# Side-chain substitutions in a minibinder for a YgiT-type zinc finger protein

The target is a YgiT-type zinc finger domain-containing protein from Mycoplasmatota: MPKYFNTIKLKISDEEKKLRLEDYRYALENGYYFGPPVDIDDFMNKDIFDEFVRFKCLNCGTEHDEEYDILLEIWDESISDYPKIYCENCGKESSVPLDVYHKQTLKVFR

The starting minibinder has 91 residues: MRPRPIADSPEEIVRFARRHLPLIADEIAEAVREFESQNLSQLKARFTDSEGNEWKVSLYRLPPGKPATLSSIKRESGSAGSLAYVDIVLR

Folding the sequences together gives this model.
């Protein structure tokens, strides 16, 4: 797990599982799927959780959750320790992981 | 882990949306056009479809040299209860 990607887990519904399975079948049928094969019985029979990282905007202070898998996909580790994310409230790419927000806003006493 | 399509071009994303998400496909096409024409790294937009469902569409740029993974399209309850999410990653 990356240093600043502390996650909140939300269990997905059976209805959402079915929708994701439809998307998987469509992608597989049309040659758009390049990931590992999905064991459909295992997927349907176990609890599945979406994972989110809480972000907070350095410009306006709005908090929002971003999906962990998307963060891993868009994070360029060669240039930063975390991605910045667009803030819908102020329109700036200034939201950072909550742990980064607190670290950058803390005073150092020594 | 979620299965999701990967597309090599903006046109493939729009074709996917017209097949799977017809109620917001025009809005997705417009968002993709803006994302590409302005060379954006991120774009977030909200839409209400003709049935009253709210959607949050988020587009992200894949970093140079990073291996492609899956783009996701999903519907789920968000903070507003009926908000559905569409996440798209483009090269």
């Amino acid at each position: 797990m990356p240093k600043y990607f502390n996650t909140i887990k939300l269990k997905i519904s059976d209805e959402e599982k079915k929708l994701r399975l439809e998307d998987y079948r469509y992608a597989l049928e049309n040659g758009y799927y390049f990931g590992p094969p999905v064991d459909i019985d295992d997927f349907m029979n176990k609890d599945i959780f979406d994972e989110f990282v809480r972000f907070k905007c350095l410009n306006c202070g709005t908090e929002h959750d971003e999906e962990y898998d998307i963060l891993l996909e868009i994070w360029d580790e060669s240039i930063s320790d975390y991605p910045k994310i667009y803030c819908e409230n102020c329109g700036k790419e200034s939201s950072v992981p909550l742990d980064v927000y607190h670290k950058q806003t803390l005073k150092v006493f020594r | 882990m979620r299965p999701r399509p990967i597309a090599d071009s903006p046109e493939e994303i729009v074709r996917f949306a017209r097949r799977h998400l017809p109620l917001i496909a025009d809005e997705i096409a417009e968002a993709v056009r803006e994302f590409e024409s302005q060379n954006l790294s991120q774009l977030k937009a909200r839409f209400t479809d003709s049935e009253g469902n709210e959607w949050k569409v988020s587009l992200y740029r894949l970093p140079p040299g990073k291996p492609a993974t899956l783009s996701s399209i999903k519907r789920e309850s968000g903070s507003a209860g009926s908000l559905a999410y569409v996440d798209i990653v483009l090269r």

One part of the target site is rich in aromatics, with Tyr24, Tyr26, Tyr32, Tyr33 and Phe34 meeting the binder's N-terminal loop and first helix. The other part, facing the binder's strands and their loops, is strongly acidic: target Glu66, Glu67, Asp69, Glu73, Glu88 and Glu93 accompany the nonpolar Ile70, Ile74 and Ile85.

Every structure and every effect on binding described here comes from a computational prediction, not a measurement. Each step is compared with the baseline, the best design so far.

## Step 1: R4E and H20R

With R4E and H20R, the design scores about level with the start, which remains the baseline. Binder Arg4, in the N-terminal loop, forms salt bridges with target Asp69 and Glu73, whereas glutamate only grazes Tyr33. In helix 1, binder Arg20 trades histidine's contact with target Tyr26 for packing against Leu19 and a salt bridge to Asp23. Loss and gain may cancel.

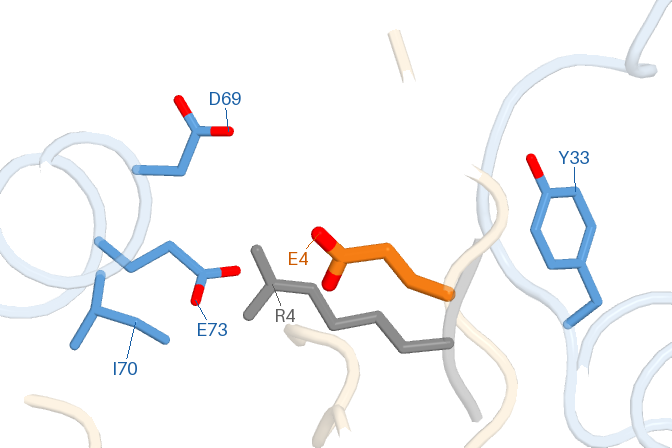
R4E, with the old side chain in gray, the new in orange, and target Tyr33, Asp69, Ile70 and Glu73 in blue. Dashes in these pictures mark polar contacts in a single prediction; the discussion ignores those that don't recur across predictions.

## Step 2: I6L, K44H, Y60V and S72N

I6L, K44H, Y60V and S72N give a far poorer predicted binder, with no reliable placement on the target. In the baseline, binder Ile6 rests on target Phe34, and binder Lys44 pairs with target Glu66. Binder Tyr60 hydrogen-bonds to that same glutamate and covers target Ile70 and Ile74, while binder Ser72 has no stable partner. A mostly neutral histidine and a short valine probably cannot maintain the strand contacts.

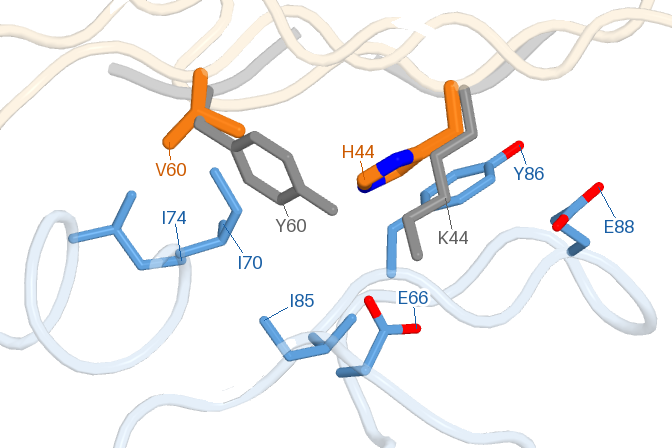
K44H and Y60V, overlaid on the earlier pose, with target Glu66, Ile70, Ile74, Tyr86 and Glu88.

## Step 3: P3H, H20Y, Q42K and I73N

The predicted effect of P3H, H20Y, Q42K and I73N is strongly negative, and the binding arrangement becomes uncertain. Binder Pro3 and His20 ordinarily lie against target tyrosines, while Ile73 makes no lasting contact. Binder Gln42, in strand 1, hydrogen-bonds to the backbone of target Lys84 and Tyr86. Its amide can both donate and accept hydrogen bonds, whereas lysine's amine only donates, a possible contributor.

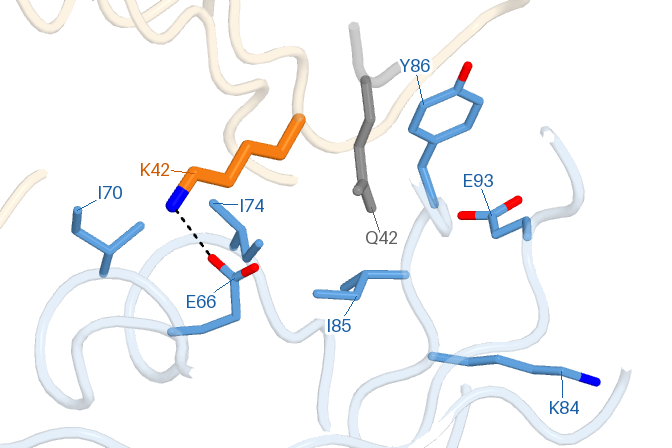
Q42K with target Lys84, Ile85, Tyr86 and Glu93.

## Step 4: R2K and P3V

R2K and P3V score above the baseline, and both are carried forward. Binder Arg2 pairs with target Asp50 and Glu67 but sits near the positive Arg20; lysine pairs with Glu67 and Asp69 without that close approach. Binder Val3 contacts target Ala27 and Tyr32, where proline contacts Tyr24 and Tyr33, and binder Met1 now settles against target Tyr24, Val38 and Phe43.

A better-seated N-terminus plausibly outweighs the lost backbone hydrogen bond between binder Ile6 and target Tyr32, though neither substitution can be credited alone.

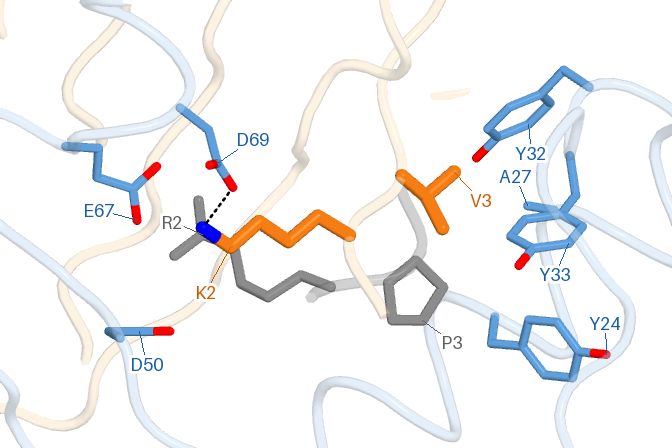
R2K and P3V with target Tyr24, Ala27, Tyr32, Tyr33, Asp50, Glu67 and Asp69.

## Step 5: K2H, V3M, Q42H and R46K

Together, K2H, V3M, Q42H and R46K score far below the new baseline. Binder His2 loses lysine's salt bridges, and Met3 keeps only target Tyr32. In binder strand 1, His42 touches target Ile74 instead of bonding to the backbone, and Lys46 loses arginine's bridge to target Glu88. The binder shifts and its Met1 loses packing, so the damage appears widespread.

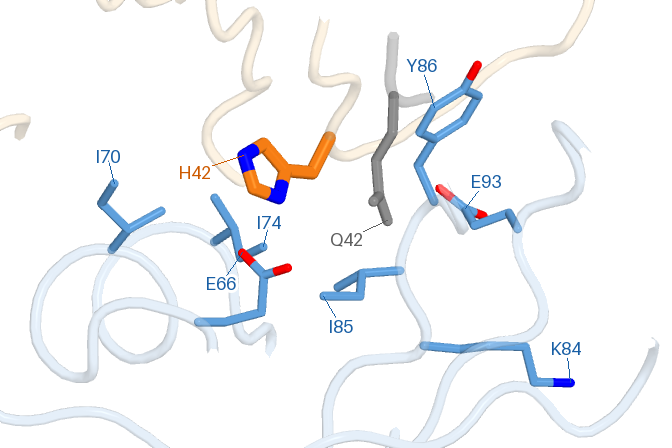
Q42H with target Ile74, Lys84, Ile85, Tyr86 and Glu93.

## Step 6: F16I, L70T, I73K and E76Y

F16I, L70T, I73K and E76Y make a poorer predicted binder. In helix 1, binder Ile16 still meets target Tyr32, and the three strand 3 positions have little contact before or after. The cause may be indirect: binder His20 loses its hydrogen bond to target Tyr26, and binder Lys74 its salt bridge to target Glu67.

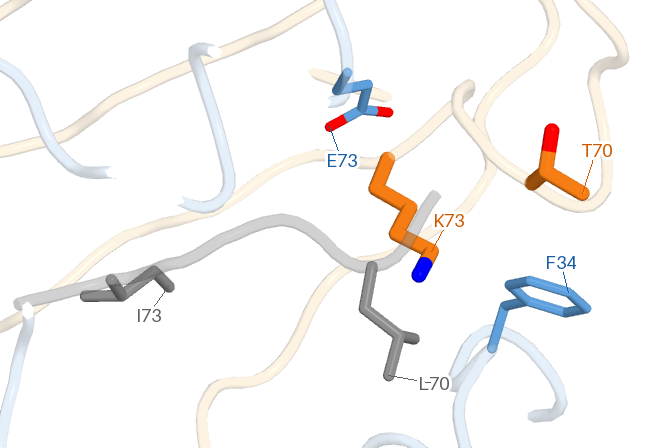
I73K and L70T, with the old binder overlaid on the new pose, and target Phe34 and Glu73.

## Step 7: F16W and S77T

For F16W and S77T, the predicted effect is negative. Binder Phe16 lies against target Tyr32, but tryptophan finds no stable contact, perhaps because its larger ring fits poorly. In strand 3, binder Thr77 loses serine's faint contacts with target Glu15, Glu16 and Leu19.

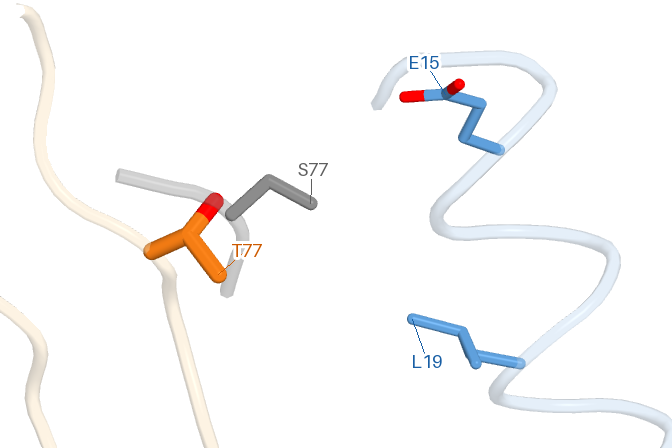
S77T with target Glu15 and Leu19.

## Step 8: V3Y, H20E, K44F and D87I

The variant carrying V3Y, H20E, K44F and D87I scores below the baseline. Binder Tyr3 exchanges target Tyr32 for Asp23, while binder Glu20 keeps the hydrogen bond to target Tyr26. In strand 4, binder Ile87 removes a negative charge near target Glu67. That expected relief may be outweighed as binder Phe44 forfeits the salt bridge to target Glu66 and binder Ser41 and Lys66 lose hydrogen bonding.

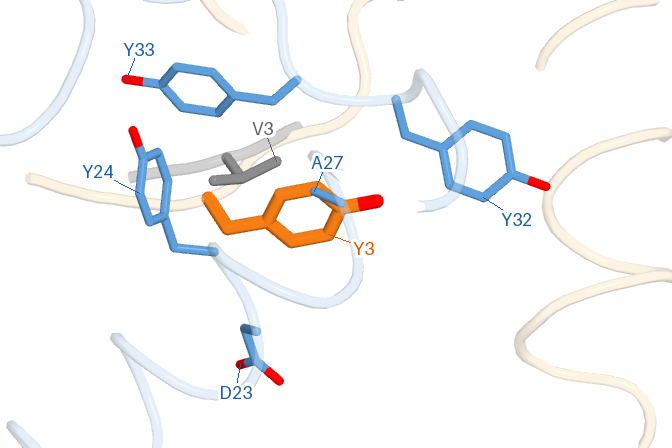
V3Y with target Asp23, Tyr24, Ala27, Tyr32 and Tyr33.

## Step 9: Y60I and R75Y

Y60I and R75Y have a strongly negative predicted effect. Binder Tyr60, in strand 2, spans target Ile70 and Ile74, but isoleucine reaches only Ile70. In strand 3, binder Tyr75 loses arginine's contact with target Leu19. The binder moves, and its Gln42 no longer bonds to the target backbone, suggesting that local packing helps align neighbouring contacts.

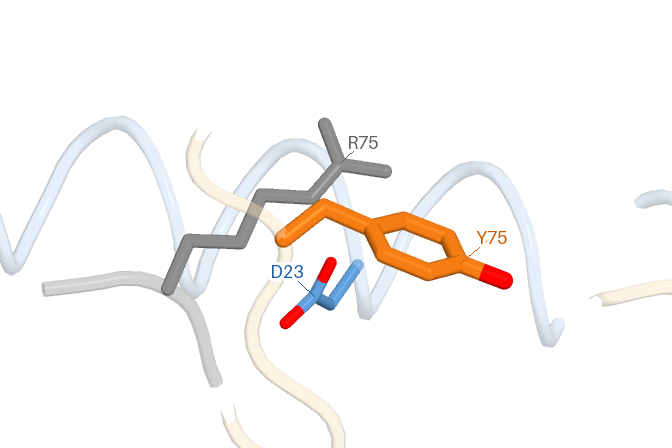
R75Y, with the old binder overlaid on the new pose, and target Asp23.

## Step 10: L62K, T69K, I73R and E76R

L62K, T69K, I73R and E76R yield a far poorer predicted binder. New salt bridges do form, from binder Lys62 and Lys69 to target Glu73 and from binder Arg73 to target Glu67, while binder Arg76 stays marginal. However, binder Val3 and Phe16 both leave target Tyr32. Extra charge pairs in and near strand 3 apparently do not compensate for disturbed packing on the aromatic side.

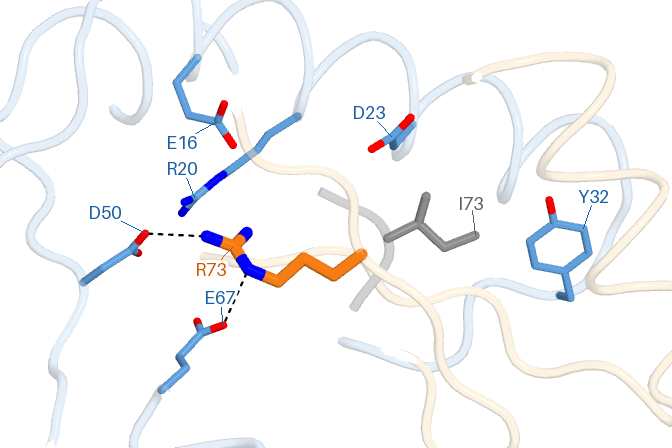
I73R with target Glu16, Arg20, Asp23, Tyr32, Asp50 and Glu67.

## Step 11: Y60F, K66L, R75H and S77H

With Y60F, K66L, R75H and S77H, the design scores far below the baseline and cannot be placed with confidence. Binder Lys66, in a loop, normally hydrogen-bonds to the backbone of target Leu72, Glu73 and Trp75, at the end of a helix. Leucine's side chain cannot do so. That is a plausible cause, although binder Tyr60 also loses its hydroxyl, and binder Arg75 and Ser77, near target Leu19, change too.

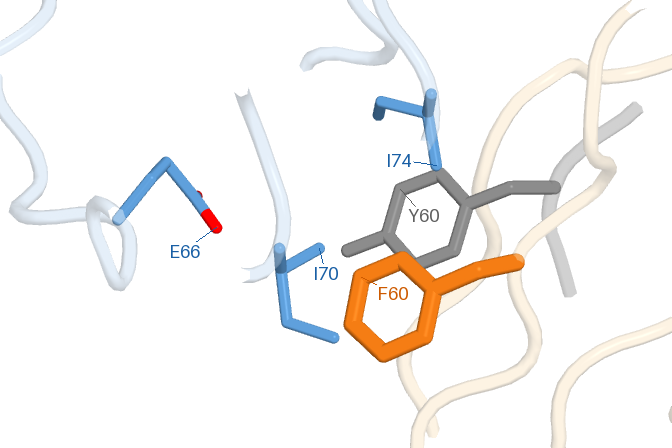
Y60F with target Glu66, Ile70 and Ile74.

## Step 12: K2R, Y60W, A68H and K74Q

The predicted effect of K2R, Y60W, A68H and K74Q is negative. Binder Trp60 extends its packing to target Ile85, and binder His68 adds a hydrogen bond to target Glu73. Against this, binder Gln74 gives up salt bridges to target Asp50 and Glu67, and binder Arg2 again approaches target Arg20. The electrostatic costs may exceed the gains.

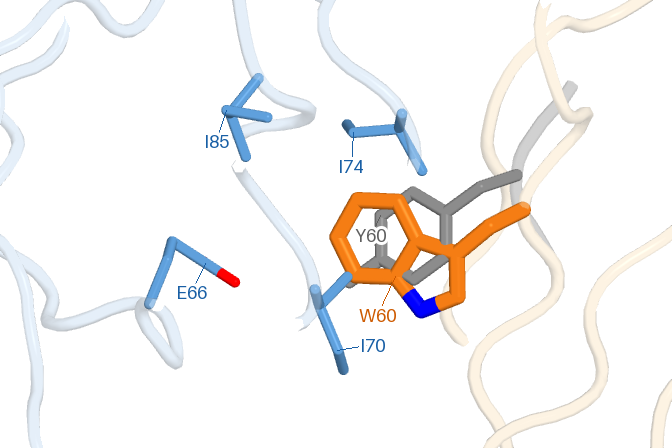
Y60W with target Glu66, Ile70, Ile74 and Ile85.

## Step 13: M1W, V3M, S41K and S77N

M1W, V3M, S41K and S77N produce a poorer predicted binder. Binder Trp1 retains methionine's partners and adds target Tyr33, while binder Met3 swaps target Tyr32 for Asp23. Binder Lys41 turns a hydrogen bond to target Glu93 into a salt bridge, and binder Asn77 has no stable partner. Binder Gln42 and Lys44 lose some packing, but these mixed changes offer no clear explanation.

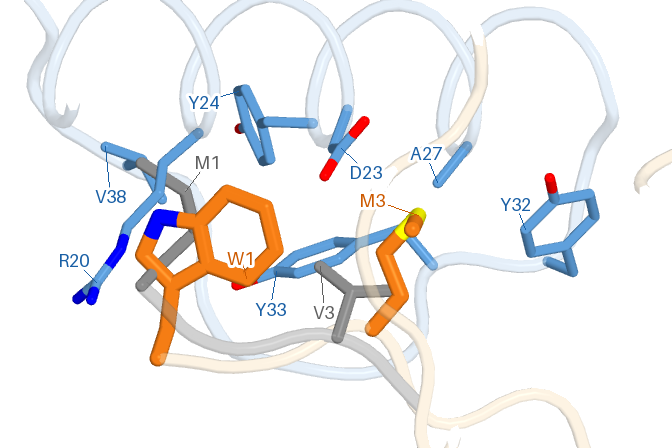
M1W and V3M with target Arg20, Asp23, Tyr24, Ala27, Tyr32, Tyr33 and Val38.

## Step 14: S41R and P64N

The predicted effect of the loop substitutions S41R and P64N is roughly neutral, and the baseline stands. Binder Arg41 replaces serine's hydrogen bond to target Glu93 with a salt bridge, and binder Asn64 loses proline's glancing contact with target Asp76. Binder Lys66 also loses its bond to target Leu72. A charge pair may add little where a hydrogen bond already exists.

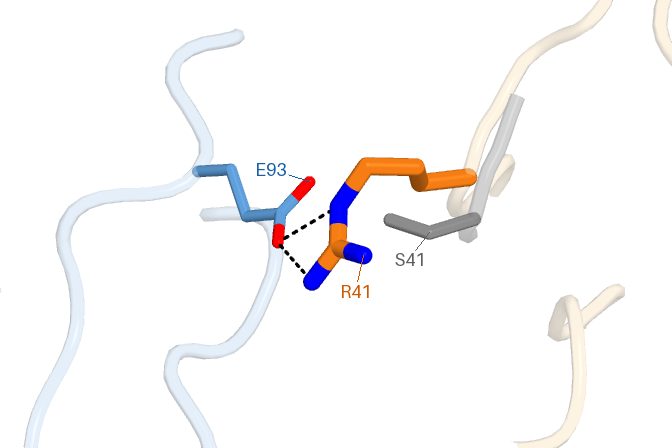
S41R with target Glu93.

## Step 15: K56E, K66L, A68I and L70V

K56E, K66L, A68I and L70V score far below the baseline, leaving no dependable model of the complex. Binder Lys56, in strand 2, normally pairs with target Glu88, which glutamate should repel. Binder Leu66 again removes an amine that bonds to the target backbone. Since binder Ala68 and Leu70 have little baseline contact, the lost lysines are the likelier causes.

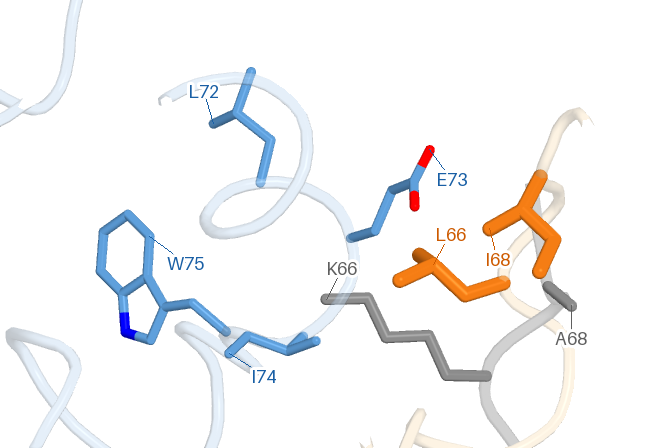
K66L and A68I with target Leu72, Glu73, Ile74 and Trp75.

## Step 16: L62V and R75K

The design with L62V and R75K is a poorer predicted binder. Binder loop residue 62 only brushes target Glu73 either way, but binder Lys75 loses arginine's packing against target Leu19. Elsewhere, binder Val3 moves from target Ala27 and Tyr32 to Tyr24, and binder Glu76 approaches the like-charged target Glu67. Even conservative substitutions seem able to rearrange distant contacts.

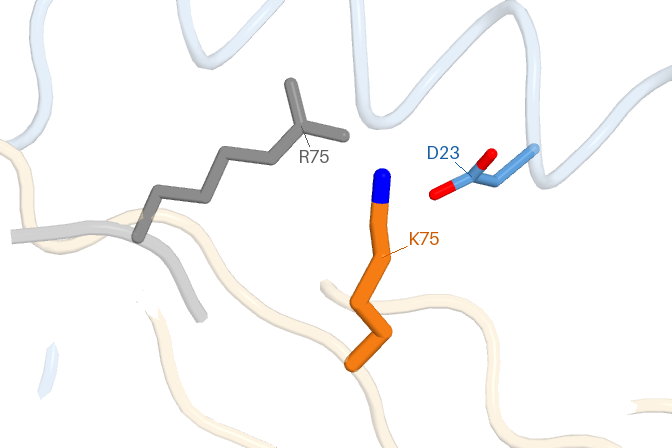
R75K, with the old binder overlaid on the new pose, and target Asp23.

## Step 17: R19K and I73R

R19K and I73R score below the baseline. In helix 1, binder residue 19 remains at the fringe of target Tyr26. Binder Arg73 gains a salt bridge to target Glu67, but the pose shifts and binder Lys74 loses its own bridge to that glutamate. The new charge appears to displace an existing pair.

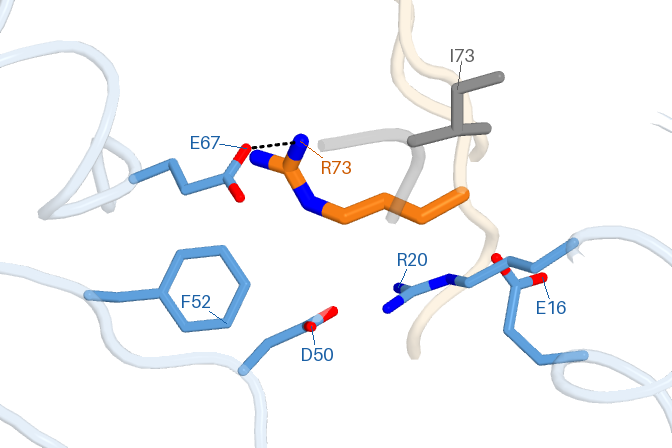
I73R, with the old binder overlaid on the new pose, and target Glu16, Arg20, Asp50, Phe52 and Glu67.

## Step 18: I6P, S82G, A84S and Y85A

For I6P, S82G, A84S and Y85A, the predicted effect is positive, and all four enter the baseline. Binder Pro6 retains the contact with target Phe34. The previously unengaged binder segment leading into strand 4 now meets target Asp23: Gly82 brushes it, Ser84 hydrogen-bonds through both side chain and backbone, and Ala85 bonds through its backbone.

Smaller residues at binder positions 82 and 85 may let the main chain approach the carboxylate, outweighing the lost bridge between binder Lys2 and target Asp69. The individual contributions remain unresolved.

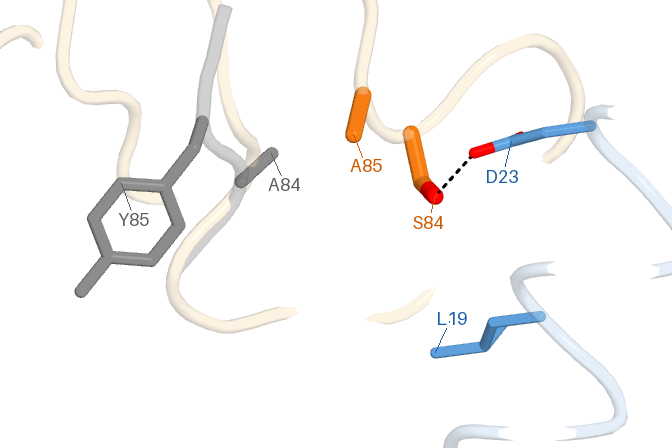
A84S and Y85A, with the old binder overlaid on the new pose, and target Leu19 and Asp23.

## The resulting design

The best design carries R2K, P3V, I6P, S82G, A84S and Y85A. It is a far better predicted binder than the start, with a confidently modelled interface.

Its sequence is: MKVRPPADSPEEIVRFARRHLPLIADEIAEAVREFESQNLSQLKARFTDSEGNEWKVSLYRLPPGKPATLSSIKRESGSAGGLSAVDIVLR

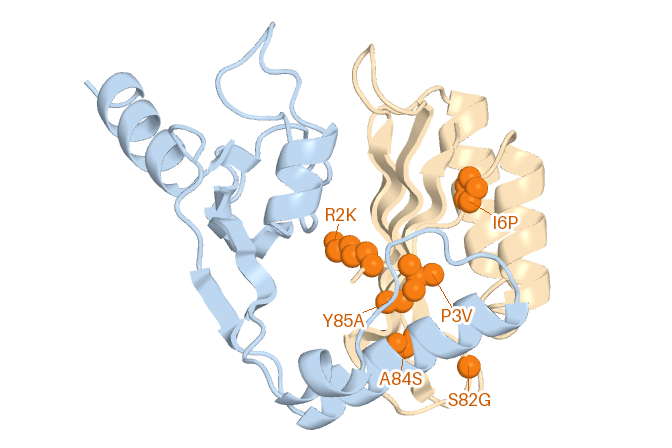
The whole final complex, with the target in pale blue, the binder in pale orange, and side chains that differ from the start as orange spheres.

## What this target wants from a binder

Because the substitutions come in groups, preferences at single positions are inferences. On the aromatic side, the predictions favor nonpolar packing: binder Met1 against target Tyr24, Val38 and Phe43, a compact binder Val3 against target Ala27 and Tyr32, and binder Phe16 against that same tyrosine. Nearby, they favor small residues such as binder Ser84 and Ala85, which offer hydrogen bonds to target Asp23.

On the acidic side, they favor binder Gln42 and Lys66 bonding to the target backbone, and an aromatic binder Tyr60 across target Ile70 and Ile74. Positive side chains supply the salt bridges: binder Lys2 to target Glu67, binder Lys44 to target Glu66 and Glu88, and binder Arg46 and Lys56 to target Glu88.

The predictions disfavor combinations that replace binder Gln42, Tyr60 or Lys66, enlarge Val3, replace Arg75, or add positive charge at binder position 73. Additional salt bridges do not reliably help, even on this acidic surface, and new contacts seem most useful when the existing packing and side-chain bonds to the target backbone largely survive.